# Minibinder variants against an Exiguobacterium DUF2691 family protein

Target, a DUF2691 family protein from Exiguobacterium: MIFRVETFYENGMTPSNEGGVLLRRGLRFTIPNQYGQFLKAILSPIPLDSYQWNVVDEESYIVKDGQLDRLLFPESTVIDGHQFAELLTQHEHYLIFVDIKAFHSNMSSEIVTYEDFLHSTCEFALLVIDSQDVTIYCKDPQMLNSLYENAFLHEFEEIAYITSHNDSMTRLSCW

Starting binder: SSVRKEISRAIARAGTTQEILDLAERMISEIKGAERPDKAGWRALISQARQQLSALGLDPEKLKPYAVELIHLKRD

Predicted structure:
């Protein structure tokens, strides 16, 4: 199907696609439709404070005393990695729709498609759709493997890598 | 399950945003009236509705208020 993808990874750090092994773009799995700290659990392999986090104003809530409180992401903005890590740990949350992206130091251009993601400075993208459907795109193969193993450790369901063959996301968006 | 199959076929035939929003309202009404709703079945239908809007070149974000309400009803 797709031959070489070396044009996406310059400077000798290109992942090998030897022997016809499909390039892994990301990861998908299902989480419970419950209150909890699922973003913290999902993202535990990532050194959060090493990134800037672009969050989109989507539908998720902070939970206090078993009750929905304010929106988790009330406005689209960039959050410092230390602040983001604190946000994930301070309360339980109820995730319905989540759209977050990680960058090292620069704001990225608009990311709509996977091709946009590849050509951007964005290293990591996470979507949660309908409280349960998690989709991750990640450029670093070692990080992607760590996220994959972490999903099994948390016993999330229907865990699968995303490849060019099975990627049905036409837009990297909840909508 | 007969109702869910009827709604699924109606989503597949829908050609406008309003037709799909009316079906989403019907899903919510059916879940509210059910004593033991099939959560996975209803989640699949809202996903189908989203996909139909996208396939028609329409705006799936119009479903957001309905999807949010449906997800709250299916929590647990």
């Amino acid at each position: 199907m797709i031959f070489r993808v070396e044009t996406f990874y310059e400077n000798g750090m290109t992942p090998s696609n030897e022997g016809g092994v499909l390039l892994r773009r990301g990861l998908r799995f299902t989480i419970p439709n419950q209150y909890g700290q699922f973003l913290k659990a999902i993202l535990s392999p990532i050194p959060l404070d090493s990134y800037q986090w672009n969050v989109v104003d989507e539908e998720s809530y902070i939970v206090k005393d078993g009750q929905l409180d304010r929106l988790l992401f009330p406005e689209s903005t960039v959050i410092d990695g230390h602040q983001f890590a604190e946000l994930l740990t301070q309360h339980e949350h109820y995730l319905i729709f989540v759209d977050i992206k990680a960058f090292h130091s620069n704001m990225s251009s608009e990311i709509v498609t996977y091709e946009d993601f590849l050509h951007s400075t964005c290293e990591f993208a996470l979507l949660v759709i309908d409280s349960q459907d998690v989709t991750i795109y990640c450029k670093d193969p070692q990080m992607l493997n760590s996220l994959y193993e972490n999903a099994f450790l948390h016993e999330f369901e229907e865990i699968a890598y995303i490849t060019s063959h099975n990627d049905s996301m036409t837009r990297l968006s909840c909508w | 399950s007969s109702v869910r199959k009827e709604i699924s076929r109606a989503i597949a035939r829908a050609g406008t945003t309003q037709e799909i929003l009316d079906l989403a309202e019907r899903m919510i009404s059916e879940i509210k009236g059910a004593e033991r709703p099939d959560k996975a079945g209803w989640r699949a239908l809202i996903s189908q509705a989203r996909q139909q809007l996208s396939a028609l070149g329409l705006d799936p974000e119009k479903l957001k208020p309905y999807a949010v309400e449906l997800i709250h009803l299916k929590r647990d």

All structures and binding outcomes here are computed predictions, not measurements.

## 1. P60K and I71F

With P60K and I71F in the binder's helix 4, predicted affinity falls. In the starting design, P60 rests against target W175, while I71 touches target I96 and D130 and hydrogen-bonds through its backbone to target Y94. The variant cannot be placed reliably, so the contacts do not show which substitution is responsible. Neither is kept.

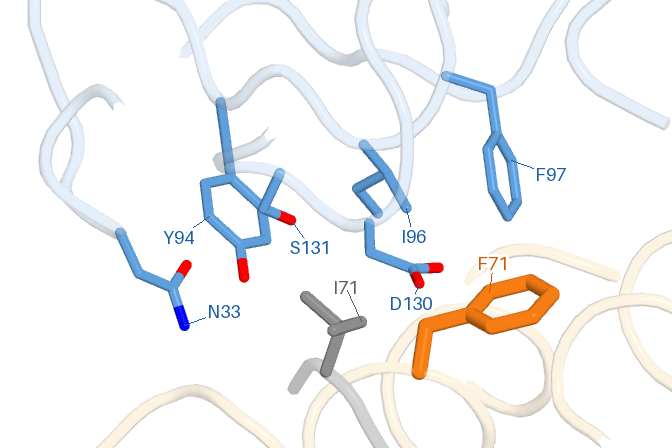
I71F near target N33, Y94, I96 and D130, with the old side chain gray, the new one orange and target residues blue. Each close-up shows one of several predicted models, with close polar atoms joined by dashes; the text follows the consensus of the predictions, so the two can differ.

## 2. K64L

K64L gives a poorer predicted binder than the start and is dropped. This helix 4 lysine forms a salt bridge with target E58 and lies along target E59, F97 and W175. Leucine offers hydrocarbon surface but no charge, which may be why no dependable binding mode emerges.

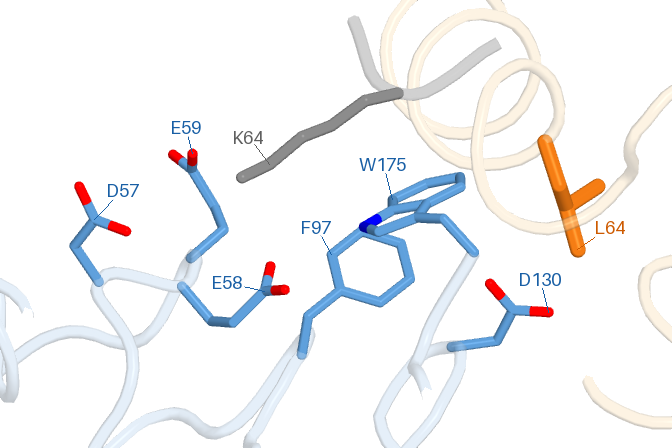
K64L, laid onto the earlier pose, beside target E58, E59, F97 and W175.

## 3. P60K and H72L

Pairing P60K with H72L leaves predicted affinity about the same. K60 meets target W175 as the proline does. Further along helix 4, L72 retains the histidine's contact with target Y94 but loses target I96. Binder D76 gains target N33, while binder E61 leaves target W175 and binder I71 loses its hydrogen bond. These shifts may offset each other, and the start remains the best design so far.

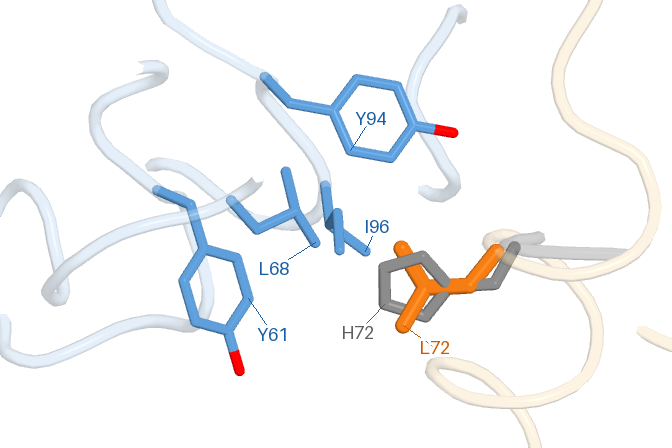
H72L with target Y61, L68, Y94 and I96.

## 4. A67I and R75L

The predicted effect of A67I with R75L is strongly negative, and both are discarded. The small A67 of helix 4 sits against target F97, and R75 in the binder's tail lies on target N33, Y35 and Y94. Isoleucine might crowd the phenylalanine, or leucine might suit the partly polar patch less well. The variant has no trustworthy placement, and the two effects cannot be separated.

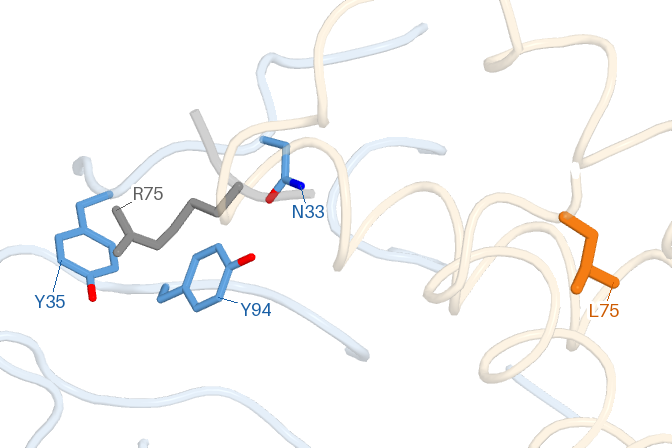
R75L, laid onto the earlier pose, near target N33, Y35 and Y94.

## 5. I71H

The I71H variant is predicted to bind much more weakly than the start and is set aside. Its position on the target is uncertain. Possibly the polar imidazole is costly to bury where isoleucine lies against target I96 and D130.

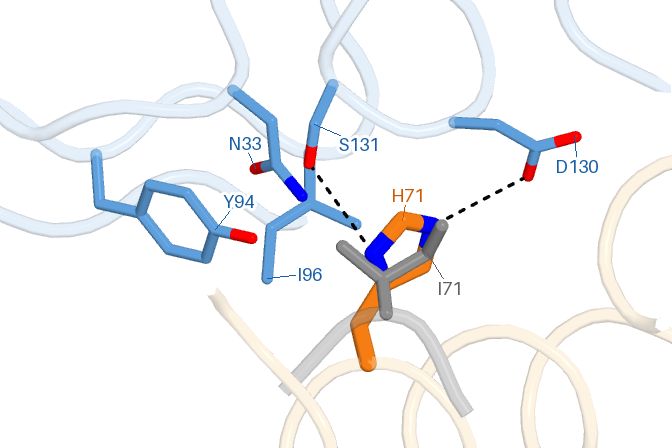
I71H among target N33, Y94, I96, D130 and S131.

## 6. L53I and P60K

With L53I and P60K, predicted affinity rises. L53 in helix 3 has no consistent target contact, whereas I53 reaches target W175, and K60 keeps the proline's contact with that tryptophan. Binder R50 gains contact with target F97 and a hydrogen bond to the target C174 backbone, and binder S54 bonds to the target W175 backbone. In exchange, binder E61 leaves target W175, and binder K64 and V68 lose contact with target F97.

Helix 3 appears better seated, though this comparison cannot credit either substitution alone. Both are carried forward.

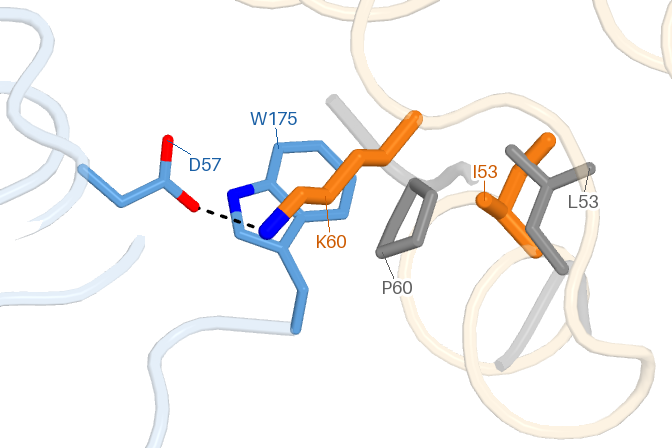
L53I and P60K near target D57 and W175, with the old binder laid onto the new pose.

## 7. E61A

E61A is a far poorer predicted binder than variant 6, so the glutamate stays. E61 in helix 4 has no lasting target contact in that design, yet alanine leaves the binding mode unresolved. The contacts do not explain this result.

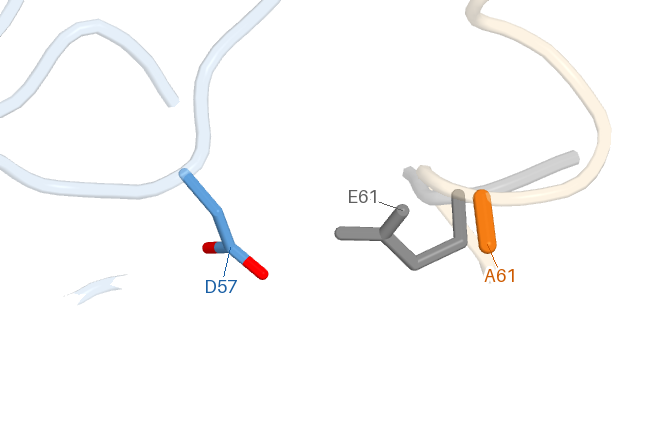
E61A near target D57.

## 8. D76F

Predicted affinity falls with D76F, which is not kept. The binder's terminal aspartate hydrogen-bonds to the backbone of target N33 and touches target Q34. Phenylalanine holds no regular contact, suggesting that this polar loop prefers a hydrogen-bonding partner. Elsewhere, binder S54 loses its packing against target W175, while binder R43 gains a hydrogen bond to target Q132.

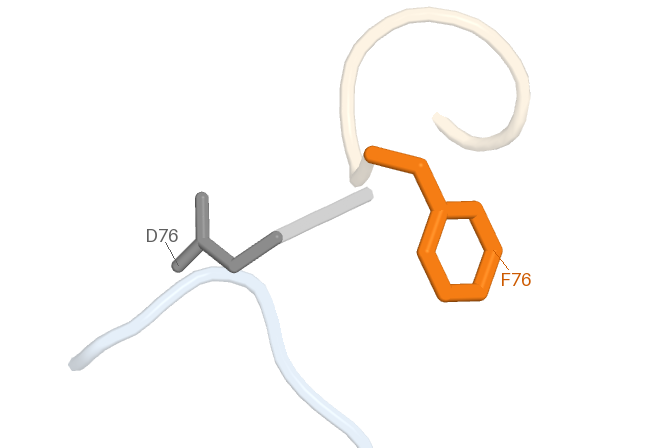
D76F, with the old binder laid onto the new pose and no target residue close enough to draw.

## 9. R50H

R50H has a roughly neutral predicted effect. Histidine preserves this helix 3 position's contacts with target F97, I129 and W175 and its bond to the target C174 backbone. The salt bridge to target D130 becomes a hydrogen bond, so a flat, polar side chain may suffice. Binder R43 and K74 gain hydrogen bonds, while binder S54 and L63 lose interactions with target W175. Variant 6 remains the best design so far.

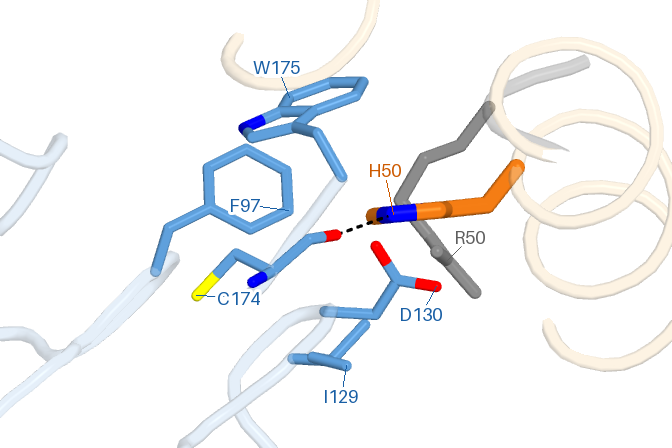
R50H with target F97, I129, D130, C174 and W175.

## 10. H72L

Added to variant 6, H72L makes predicted affinity fall sharply and is rejected. Here H72 hydrogen-bonds to target Y35 and nestles against that ring and target Y94. Leucine cannot make the bond, and no reliable complex results. The starting design lacks this bond, which may explain the tolerance of H72L in variant 3.

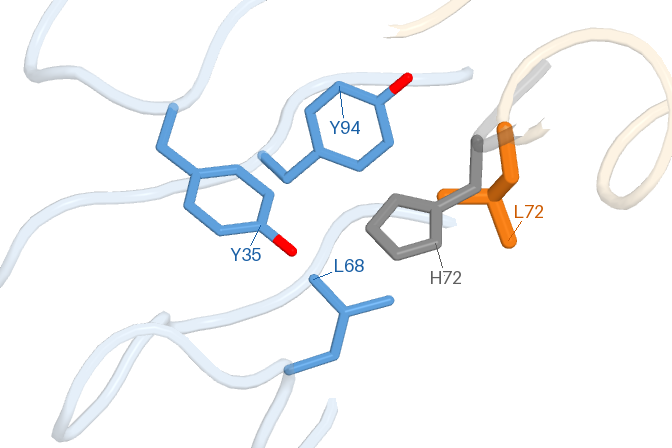
H72L beside target Y35, L68 and Y94.

## 11. I71F

With I71F, the binder is predicted to bind more tightly than variant 6 and becomes the best design so far. F71 keeps the backbone hydrogen bonds to target N33 and Y94 and extends its packing from target D130 to S131. The backbone of binder H72 also gains a bond to target Y94. The larger nonpolar ring probably covers this surface more fully.

This sequence differs from variant 1 only by L53I, so I53 matters in this combination, perhaps by changing how the binder sits.

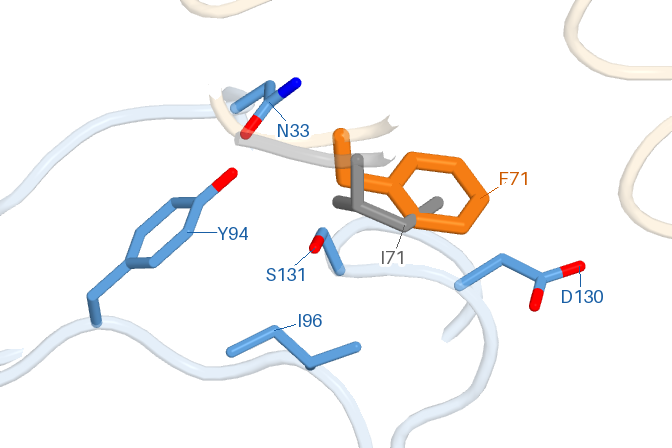
I71F with target N33, Y94, I96, D130 and S131.

## 12. V68R and D76Q

Together, V68R and D76Q have a large negative predicted effect relative to variant 11, and neither is retained. V68 in helix 4 fits against target E59, Y61 and I96, where arginine may be too bulky. Glutamine could also disturb the tail's bonds to target N33. The variant's placement is too uncertain to distinguish these possibilities.

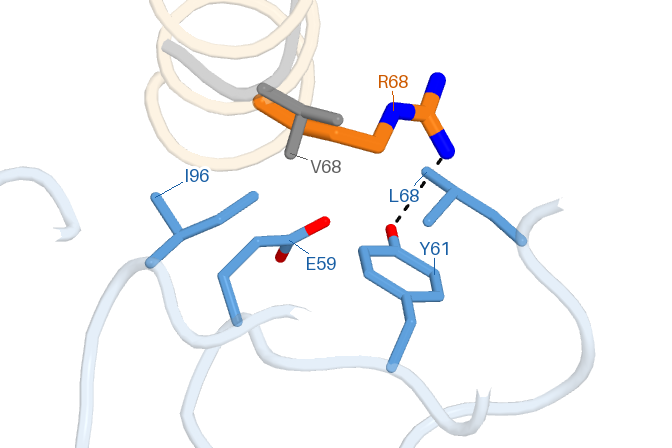
V68R near target E59, Y61, L68 and I96.

## 13. L63W

Predicted affinity rises greatly with L63W, which is carried forward. Leucine and tryptophan at this helix 4 position both touch target W175, and binder R75 now gains contact with target Y94. The partners change little for so large an effect, but the broad indole plausibly buries more of the target's tryptophan.

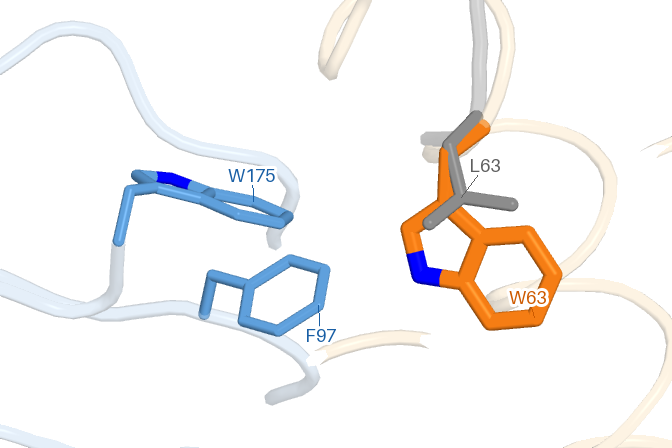
L63W beside target F97 and W175.

## 14. K64E

K64E is predicted to bind far more weakly than variant 13, so lysine is retained. Glutamate still lies along target E59, F97 and W175, but the salt bridge to target E58 gives way to a negative charge near both target glutamates. Repulsion is the likely cause. Together with K64L, this suggests that the position needs positive charge as well as packing.

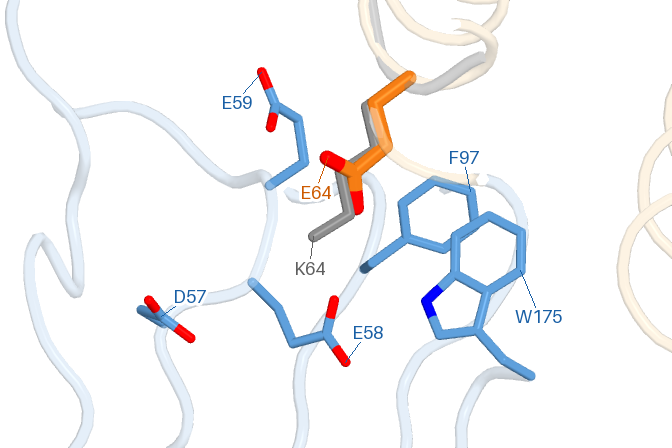
K64E with target D57, E58, E59, F97 and W175.

## 15. R43T and S54M

R43T with S54M, both in helix 3, gives about as good a predicted binder as variant 13 and is not adopted. T43 loses the arginine's salt bridge to target D133 and only grazes target Q132. M54 still touches target W175 but lacks the serine's hydrogen bonds to target R171 and the W175 backbone. Binder R50 also loses its salt bridge, and binder I53 its tryptophan contact. Why these losses cost so little is unclear from the contacts.

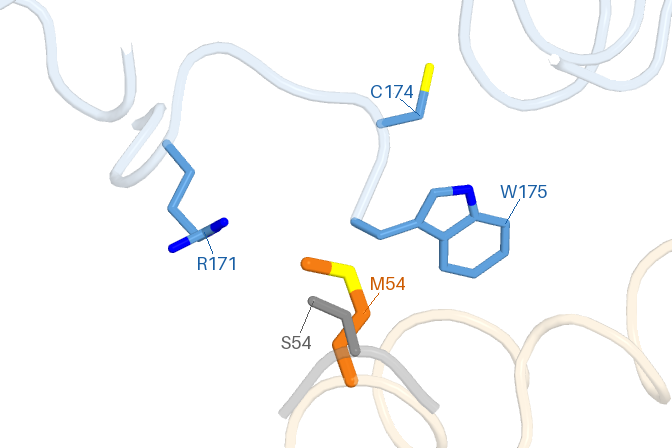
S54M near target R171, C174 and W175.

## Final design

Variant 13 is the best overall. It carries L53I, P60K, L63W and I71F and is predicted to bind far more tightly than the start.

Final binder: SSVRKEISRAIARAGTTQEILDLAERMISEIKGAERPDKAGWRALISQARQQISALGLDKEKWKPYAVELFHLKRD

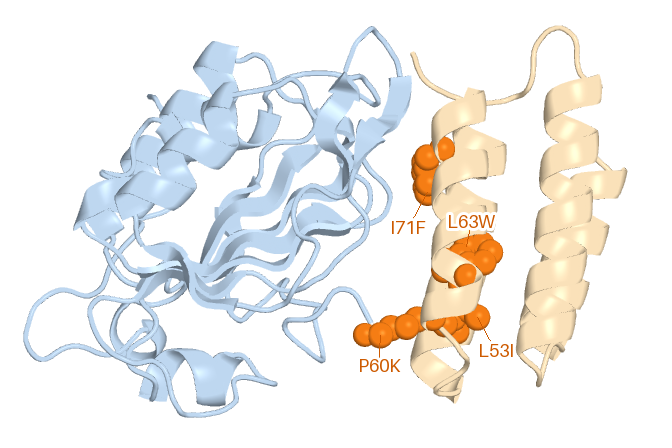
The final complex, with the target pale blue, the binder pale orange and side chains that differ from the start as orange spheres.

## What the target wants from a binder

The predictions favor nonpolar cover around target W175, above all a tryptophan at binder position 63, accompanied by I53 and K60. In that setting, they favor phenylalanine at binder position 71, against target D130 and S131.

They also favor a positive side chain at binder position 64 facing target E58, histidine at 72 to bond with target Y35, and aspartate at 76 for the target N33 loop. Binder position 50 accepts arginine or histidine, while the polar contacts of binder R43 and S54 appear replaceable when changed together.

On the binder, the predictions argue against leucine or a negative charge at 64, histidine at 71, leucine at 72 once the tyrosine bond is present, and phenylalanine at 76. The pairs A67I with R75L and V68R with D76Q are also disfavored. Binder E61 is best kept, even without a steady target contact.